Interviewer: The starting design is a nanobody against GrdX, a protein from Lactobacillales.

The target sequence is: MQIISNNPMVKEQITQQPVIFIDGSYGDVLIEVKRLIVDDHHVLLSHPLSGSIKPNETFYKSILITTTQQSQIDMESLDLIDQALNTYEKFNRNFKTPNWPERVLEDFATIDLDLLESTLQRIRFSPEISVD

The nanobody, numbered sequentially along its chain, is: QVQLVESGGGLVRTGGSLRLSCAASGSLSSLNVRKWYRQAPGLQREWIATIDSFAKSRYASSVEGRFTGSRENEETVYLYLNNLEPEDTAVYYCEVFDFDTIEYYWGQGTQVTVSS

The two are predicted to dock like this:
Amino acid sequence: MQIISNNPMVKEQITQQPVIFIDGSYGDVLIEVKRLIVDDHHVLLSHPLSGSIKPNETFYKSILITTTQQSQIDMESLDLIDQALNTYEKFNRNFKTPNWPERVLEDFATIDLDLLESTLQRIRFSPEISVD
Amino acid sequence: QVQLVESGGGLVRTGGSLRLSCAASGSLSSLNVRKWYRQAPGLQREWIATIDSFAKSRYASSVEGRFTGSRENEETVYLYLNNLEPEDTAVYYCEVFDFDTIEYYWGQGTQVTVSS
Repeated sequence: MQIISNNPMVKEQITQQPVIFIDGSYGDVLIEVKRLIVDDHHVLLSHPLSGSIKPNETFYKSILITTTQQSQIDMESLDLIDQALNTYEKFNRNFKTPNWPERVLEDFATIDLDLLESTLQRIRFSPEISVD
Repeated sequence: QVQLVESGGGLVRTGGSLRLSCAASGSLSSLNVRKWYRQAPGLQREWIATIDSFAKSRYASSVEGRFTGSRENEETVYLYLNNLEPEDTAVYYCEVFDFDTIEYYWGQGTQVTVSS
């Protein structure tokens, strides 16, 4: 498993999986993950959206993908990442990302790390996890 | 609306221990970040601990190794204060950040007094 992330807390605190840090936006993380799915046939292991957290409100996203490559593009992964990109673009077109103070940014970074660690726990106790 | 109630404060001698409790009521998302702050007389409010929803607690360097946070459930967290020193005398506040409303909620605080 490997992690694609723009979250500095994930870069600093996750030591047991490879972290590919993206110095960029949430959108830049999504674009890089799509490239890895399309070009390198990696599979999504986590959802590219953060549930009820609106994608225009947070700056941070960490996405878990396989290190192994499929022989073909995983179409479920491609569908999910395309839906996430469309949702991200719709929200960012319609709503400005607030200029949050540092403490709010830190809380968004914290919940991104928490969601990632919850997903890692589920994989350890269940080698195959839901695509949802 | 979310309401927080801190409890468990009191008077204790140097080297003593206390357990603080923070209980939330009302409509709180299961995704929430709970924090502990303290404010000594005449000083600014100081962050001391973060209790995460799923995995880890984080601490300010001033209390690391002496204070331990834990989560009982989605509503209630604890802060264990060990090896207390007079400099730990403060009102201790619990805070929650609700990701649904993008709002912070605070309790009224609980007083901790450490005598020499």

How does it sit?

Designer: Mostly along the target's helical stretch from R103 to S118. In CDR3, F99 rests against target I53, D107, F108 and I111. In CDR1, K35 forms a salt bridge with target D107, while CDR2 lies by target D114, E117 and S118. These structures, like every gain or loss in binding, are computed and have not been checked by measurement.

Interviewer: The first step makes the mutations D100E and I102P in CDR3. D100 hydrogen-bonds to target S52, and I102 touches target E57 and W100. What happens?

Designer: The variant comes out far ahead in the prediction and becomes the incumbent. E100 keeps the hydrogen bond and adds a backbone one with target K54, while P102 keeps isoleucine's partners. Glutamate's reach may help, or proline may stiffen the loop; the pair doesn't separate them.

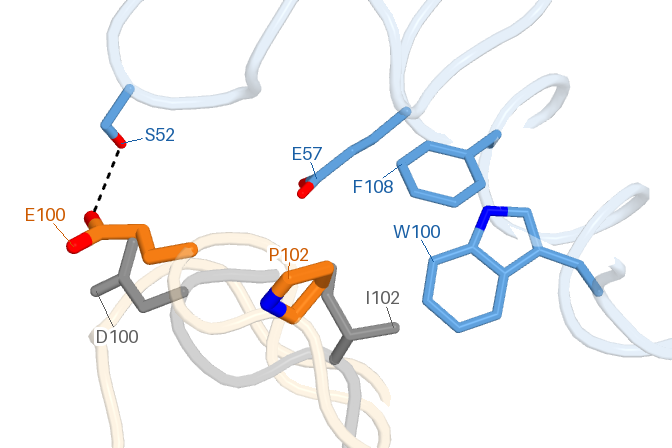
I102P and D100E near target S52, E57 and W100, with old side chains gray, new ones orange and target residues blue. Dashes in these pictures mark polar contacts in a single prediction; some don't hold up in repeat predictions, and the text doesn't count them.

Interviewer: Next come F97W and Y104T in CDR3. F97 now contacts target W100, V104 and F108, and Y104 lies against target P101 and V104.

Designer: That ranks far lower, with no reliable placement on the target. Tryptophan may crowd a site that fits phenylalanine, or threonine may be too short to replace a ring.

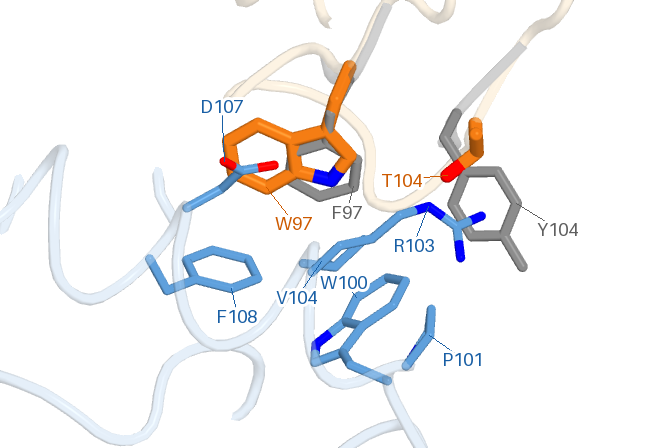
F97W and Y104T, overlaid on the earlier pose, near target W100, V104 and F108.

Interviewer: What about Y104W with F54V? F54, in CDR2, covers target I111, D114 and S118.

Designer: By the model, it is much less likely to bind, and its position is uncertain. Valine offers less surface than phenylalanine, and tryptophan, though aromatic, may not fit tyrosine's place.

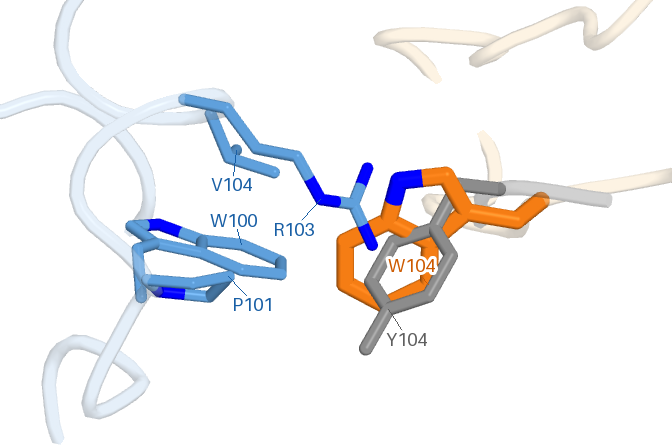
Y104W beside target P101, R103 and V104.

Interviewer: And Y104Q with D52E? D52, in CDR2, sits near the like charge of target D114.

Designer: It falls far behind in the prediction, without a dependable pose. Glutamate retains the potentially repulsive charge, and glutamine gives up the ring.

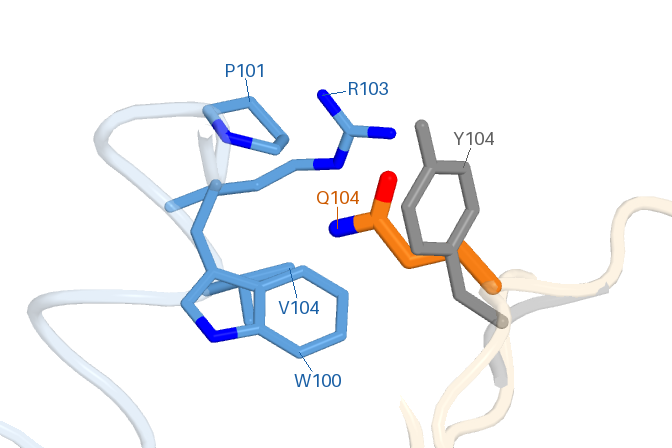
Y104Q, overlaid on the earlier pose, near target P101 and V104.

Interviewer: Then Y104N with R58I, where CDR2's R58 only grazes target T110?

Designer: This ranks much lower, and the model cannot settle on an arrangement. Different partner mutations have given the same result whenever Y104 goes, suggesting that the tyrosine matters, though it is never changed alone.

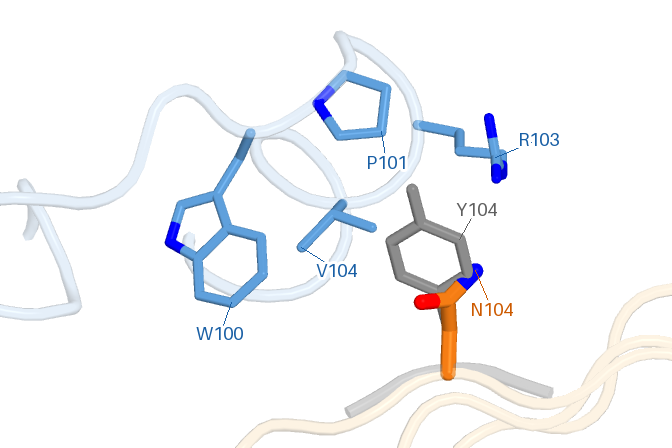
Y104N, overlaid on the earlier pose, near target P101 and V104.

Interviewer: How do K35W and F97Y fare? K35 pairs with target D107 and hydrogen-bonds to the backbone of target R103; F97 sits among target W100, V104 and F108.

Designer: The prediction puts them far behind, with no trustworthy pose. Tryptophan cannot make the salt bridge, and tyrosine brings a hydroxyl into largely nonpolar surroundings. Either could be costly.

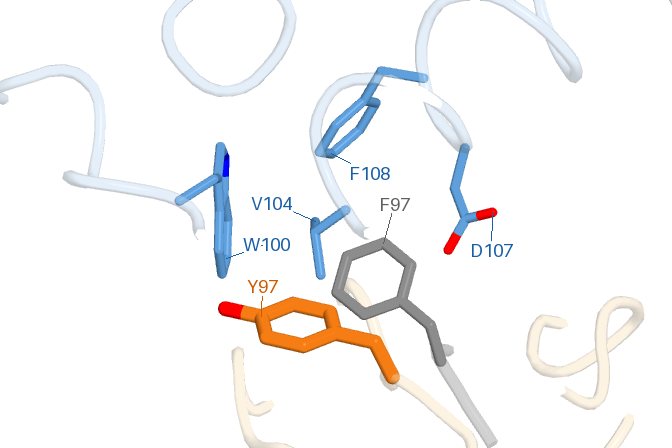
F97Y, overlaid on the earlier pose, among target W100, V104 and F108.

Interviewer: Now F99L and P102Y. F99 meets target I53, D107, F108 and I111, and P102 meets target E57 and W100.

Designer: The variant is far less likely to bind, by the model, which cannot place it with confidence. Leucine may underfill the hydrophobic patch, while tyrosine adds bulk and releases proline's constraint on the loop.

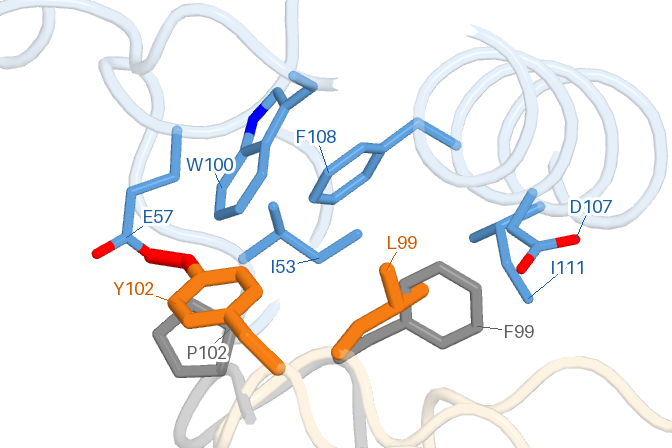
F99L and P102Y with target I53, E57, W100, F108 and I111.

Interviewer: Suppose F99D replaces that phenylalanine, and F54L replaces the one on target I111, D114 and S118.

Designer: It ranks lower. D99 still touches target I53, F108 and I111, but a charge probably suits those greasy neighbours poorly. L54 contacts target D114 and E117, losing I111 and S118.

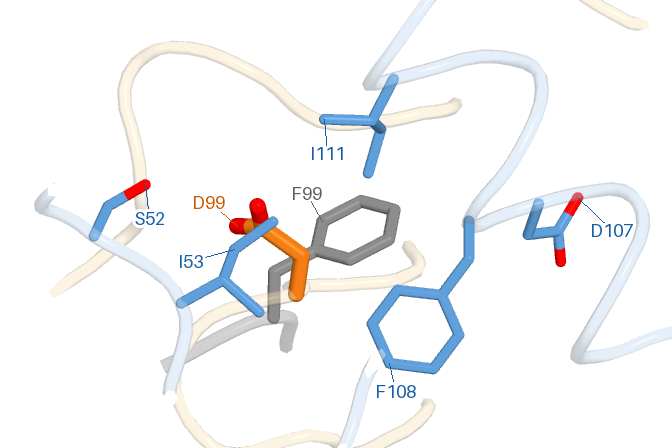
F99D among target I53, D107, F108 and I111.

Interviewer: What of K56I and R58G in CDR2? K56 forms salt bridges with target D114 and E117, and R58 brushes target T110.

Designer: They come out behind in the prediction. I56 merely touches target D114, and G58 has no lasting contact. Losing positive charge beside an acidic surface is a plausible cause.

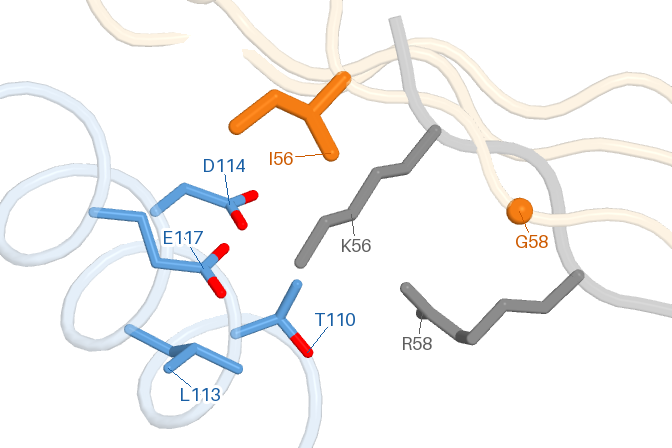
K56I and R58G near target T110, D114 and E117.

Interviewer: Take D52R with E95V. D52 is close to acidic target D114, and E95, in CDR3, forms a salt bridge with target R103.

Designer: By the model, this is more likely to bind, so both mutations enter the incumbent. R52 lies against target T110 and hydrogen-bonds to it and to target Q13. V95 makes no steady contact, so that salt bridge appears dispensable here. Removing acids near the target's own acids may explain the gain.

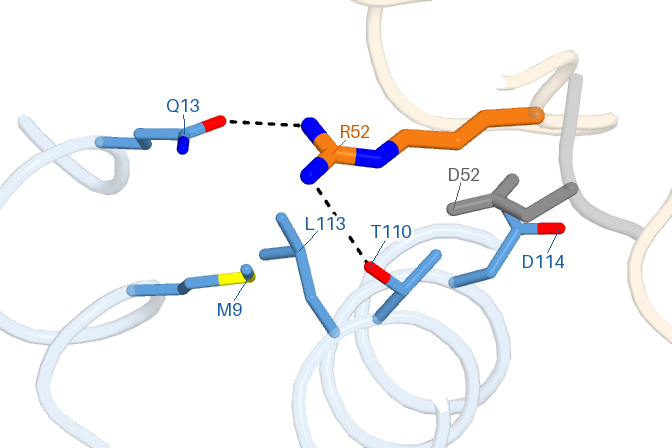
D52R near target Q13, T110 and D114, with the old binder overlaid on the new pose.

Interviewer: What follows from N32L and S53H? N32, in CDR1, hardly reaches target I111, and S53, in CDR2, makes a backbone hydrogen bond with target D114.

Designer: A lower rank. L32 stays marginal, H53 keeps the bond, and binder L31 even gains contact with target I111. The contacts don't explain the drop.

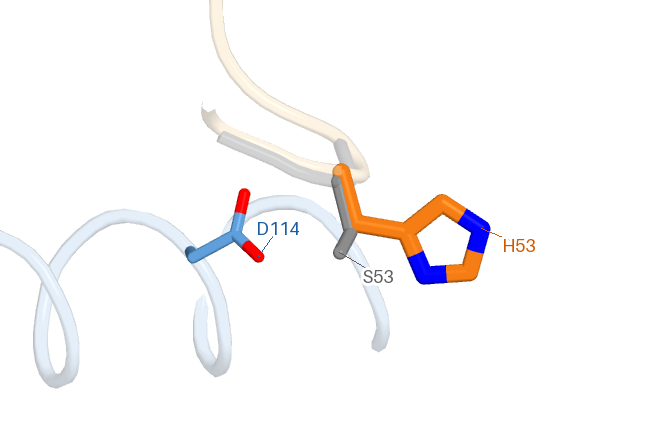
S53H beside target D114.

Interviewer: And R52K with E100Y? R52 hydrogen-bonds to target Q13 and T110, and E100 to target S52 and K54.

Designer: The prediction places it behind the incumbent. K52 touches target T110 without either hydrogen bond. Y100 keeps the backbone bond with target K54 but loses the one to S52. Those missing polar contacts may be the cost.

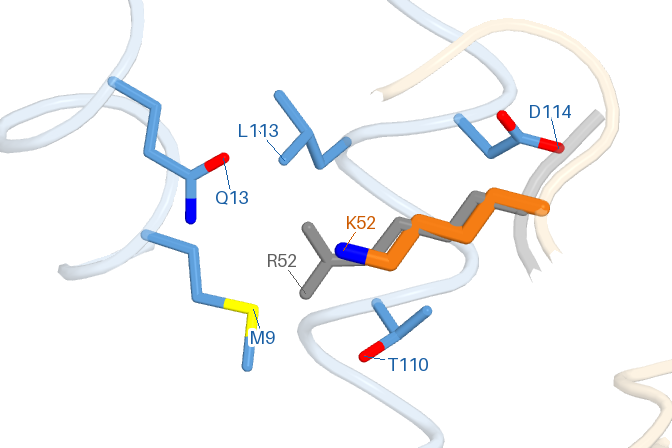
R52K near target Q13, T110 and D114.

Interviewer: E100M changes that same glutamate, alongside L31F in CDR1, where leucine contacts target G51, S52 and I53.

Designer: It is less likely to bind, by the model. M100 touches target S52 but makes neither hydrogen bond, and F31 trades target S52 for L115. Both changes could weaken the hold on this target loop.

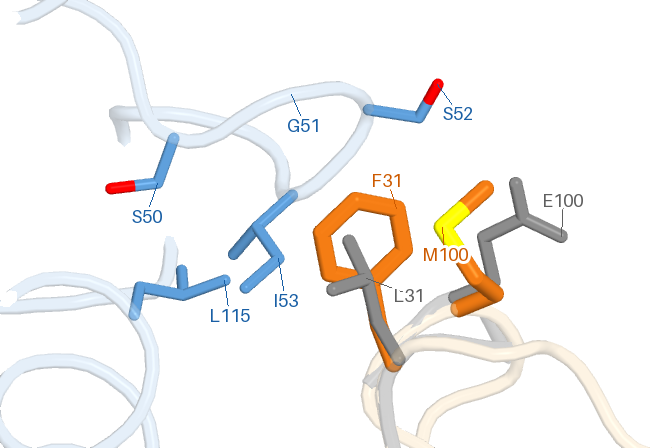
L31F and E100M by target G51, S52, I53 and L115.

Interviewer: Consider R52S and F54A. R52 bonds to target Q13 and T110, while F54 now spans target D114, E117, S118 and Q121.

Designer: That ranks far lower, and the nanobody shifts. S52 on the binder hydrogen-bonds to target D114, but A54 only skims the helix. Shrinking both side chains probably removes too much contact surface.

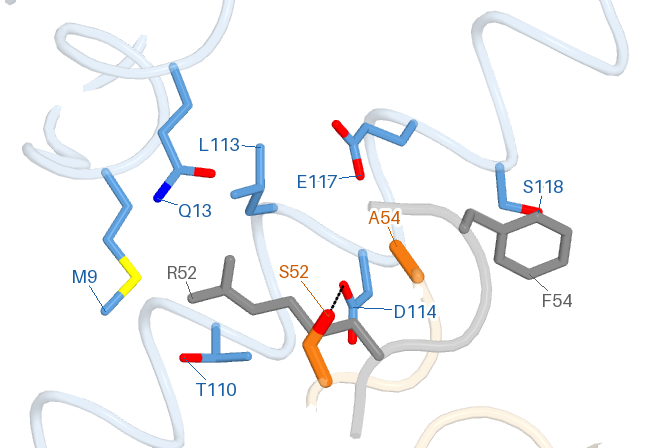
F54A and R52S along target T110, D114, E117 and S118.

Interviewer: How about R52L, at the arginine by target Q13 and T110, with P102I, at the proline on target E57 and W100?

Designer: It comes out ahead in the prediction and becomes the incumbent. L52 nestles against target T110 and D114, the restored I102 keeps the same partners, and binder R58 reaches target M9. So position 52 needs neither a positive charge nor hydrogen bonds, and proline is not essential at 102. Better packing may help, but neither mutation is isolated.

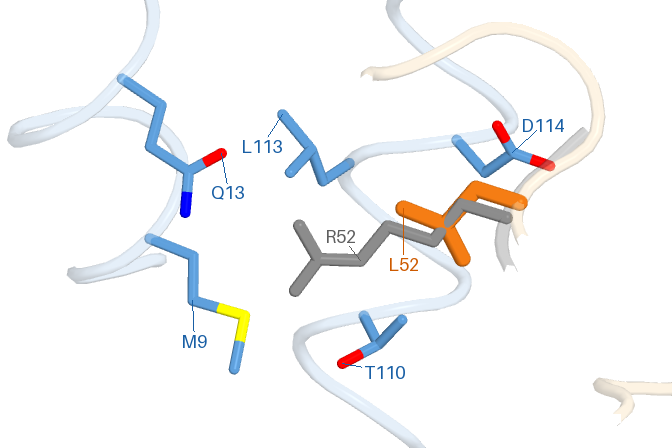
R52L near target M9, T110 and D114.

Interviewer: Then E100K and I102R? E100 now only brushes target S52 and K54, and I102 rests on target E57 and W100.

Designer: By the model, binding is much less likely, and no convincing pose emerges. Lysine could repel target K54, and arginine may suit target W100 less well than a compact hydrophobic group does.

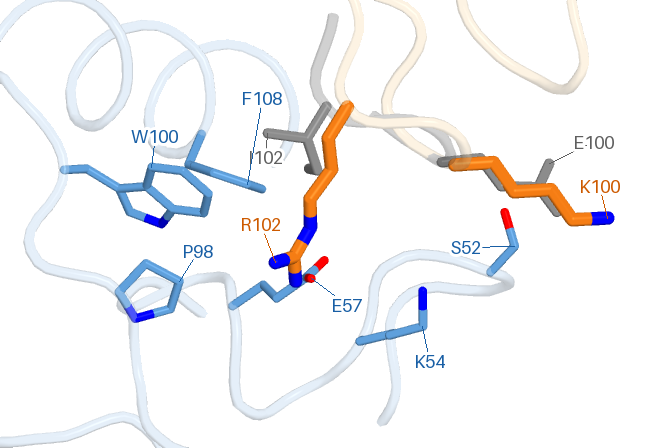
I102R and E100K, overlaid on the earlier pose, near target K54, E57 and W100.

Interviewer: What do L31W and F99W do? L31 touches target S52, I53 and L115; F99 touches target I53, D107, F108 and I111.

Designer: They rank much lower. W31 moves to target D114, L115 and S118, away from the loop, and W99 exchanges target D107 for L115. Two large rings in neighbouring sites may be more than fits.

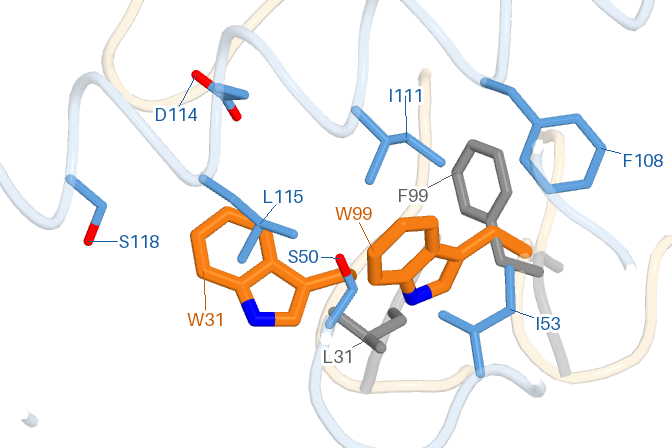
F99W and L31W among target I53, F108, I111 and L115.

Interviewer: And L52I with I102W? L52 contacts target T110 and D114, and I102 contacts target E57 and W100.

Designer: The variant lands far behind in the prediction. Both keep their partners and W102 adds target F108, but elsewhere binder L31, K35 and F54 lose packing against target S52, D107 and D114, respectively. Extra bulk or altered branching may disturb the surrounding fit.

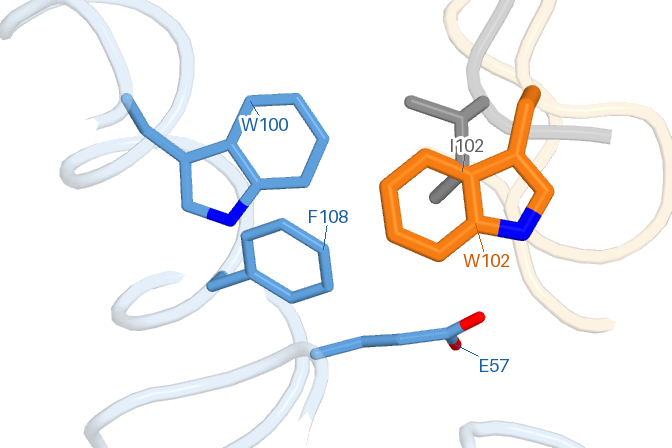
I102W beside target E57, W100 and F108.

Interviewer: Which design is best overall?

Designer: The incumbent carrying D52L, E95V and D100E, with isoleucine back at 102. It ranks far higher than the start, and its predicted interface is confident.

Its sequence is: QVQLVESGGGLVRTGGSLRLSCAASGSLSSLNVRKWYRQAPGLQREWIATILSFAKSRYASSVEGRFTGSRENEETVYLYLNNLEPEDTAVYYCVVFDFETIEYYWGQGTQVTVSS

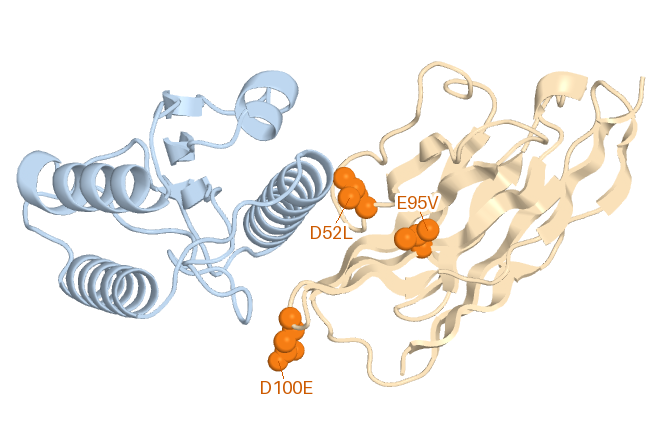
The final complex, with the target pale blue, the binder pale orange and side chains that differ from the start as orange spheres.

Interviewer: What does this target want from a binder?

Designer: The predictions favor the nanobody's existing aromatics: F99 on the patch around target I53, F108 and I111, F54 along target D114 to Q121, and F97 and Y104 by target D107. They favor lysine at binder position 35 to pair with target D107, leucines at 31 and 52, glutamate at 100 near the target's S52 loop, and isoleucine or proline at 102 against target W100. Valine is accommodated at 95.

They disfavor shrinking or enlarging those aromatics, putting large side chains at 31 or 102, stripping K56 and R58 together, and probably keeping an acid at 52 beside target D114. Because mutations come in pairs, each single-position preference remains an inference.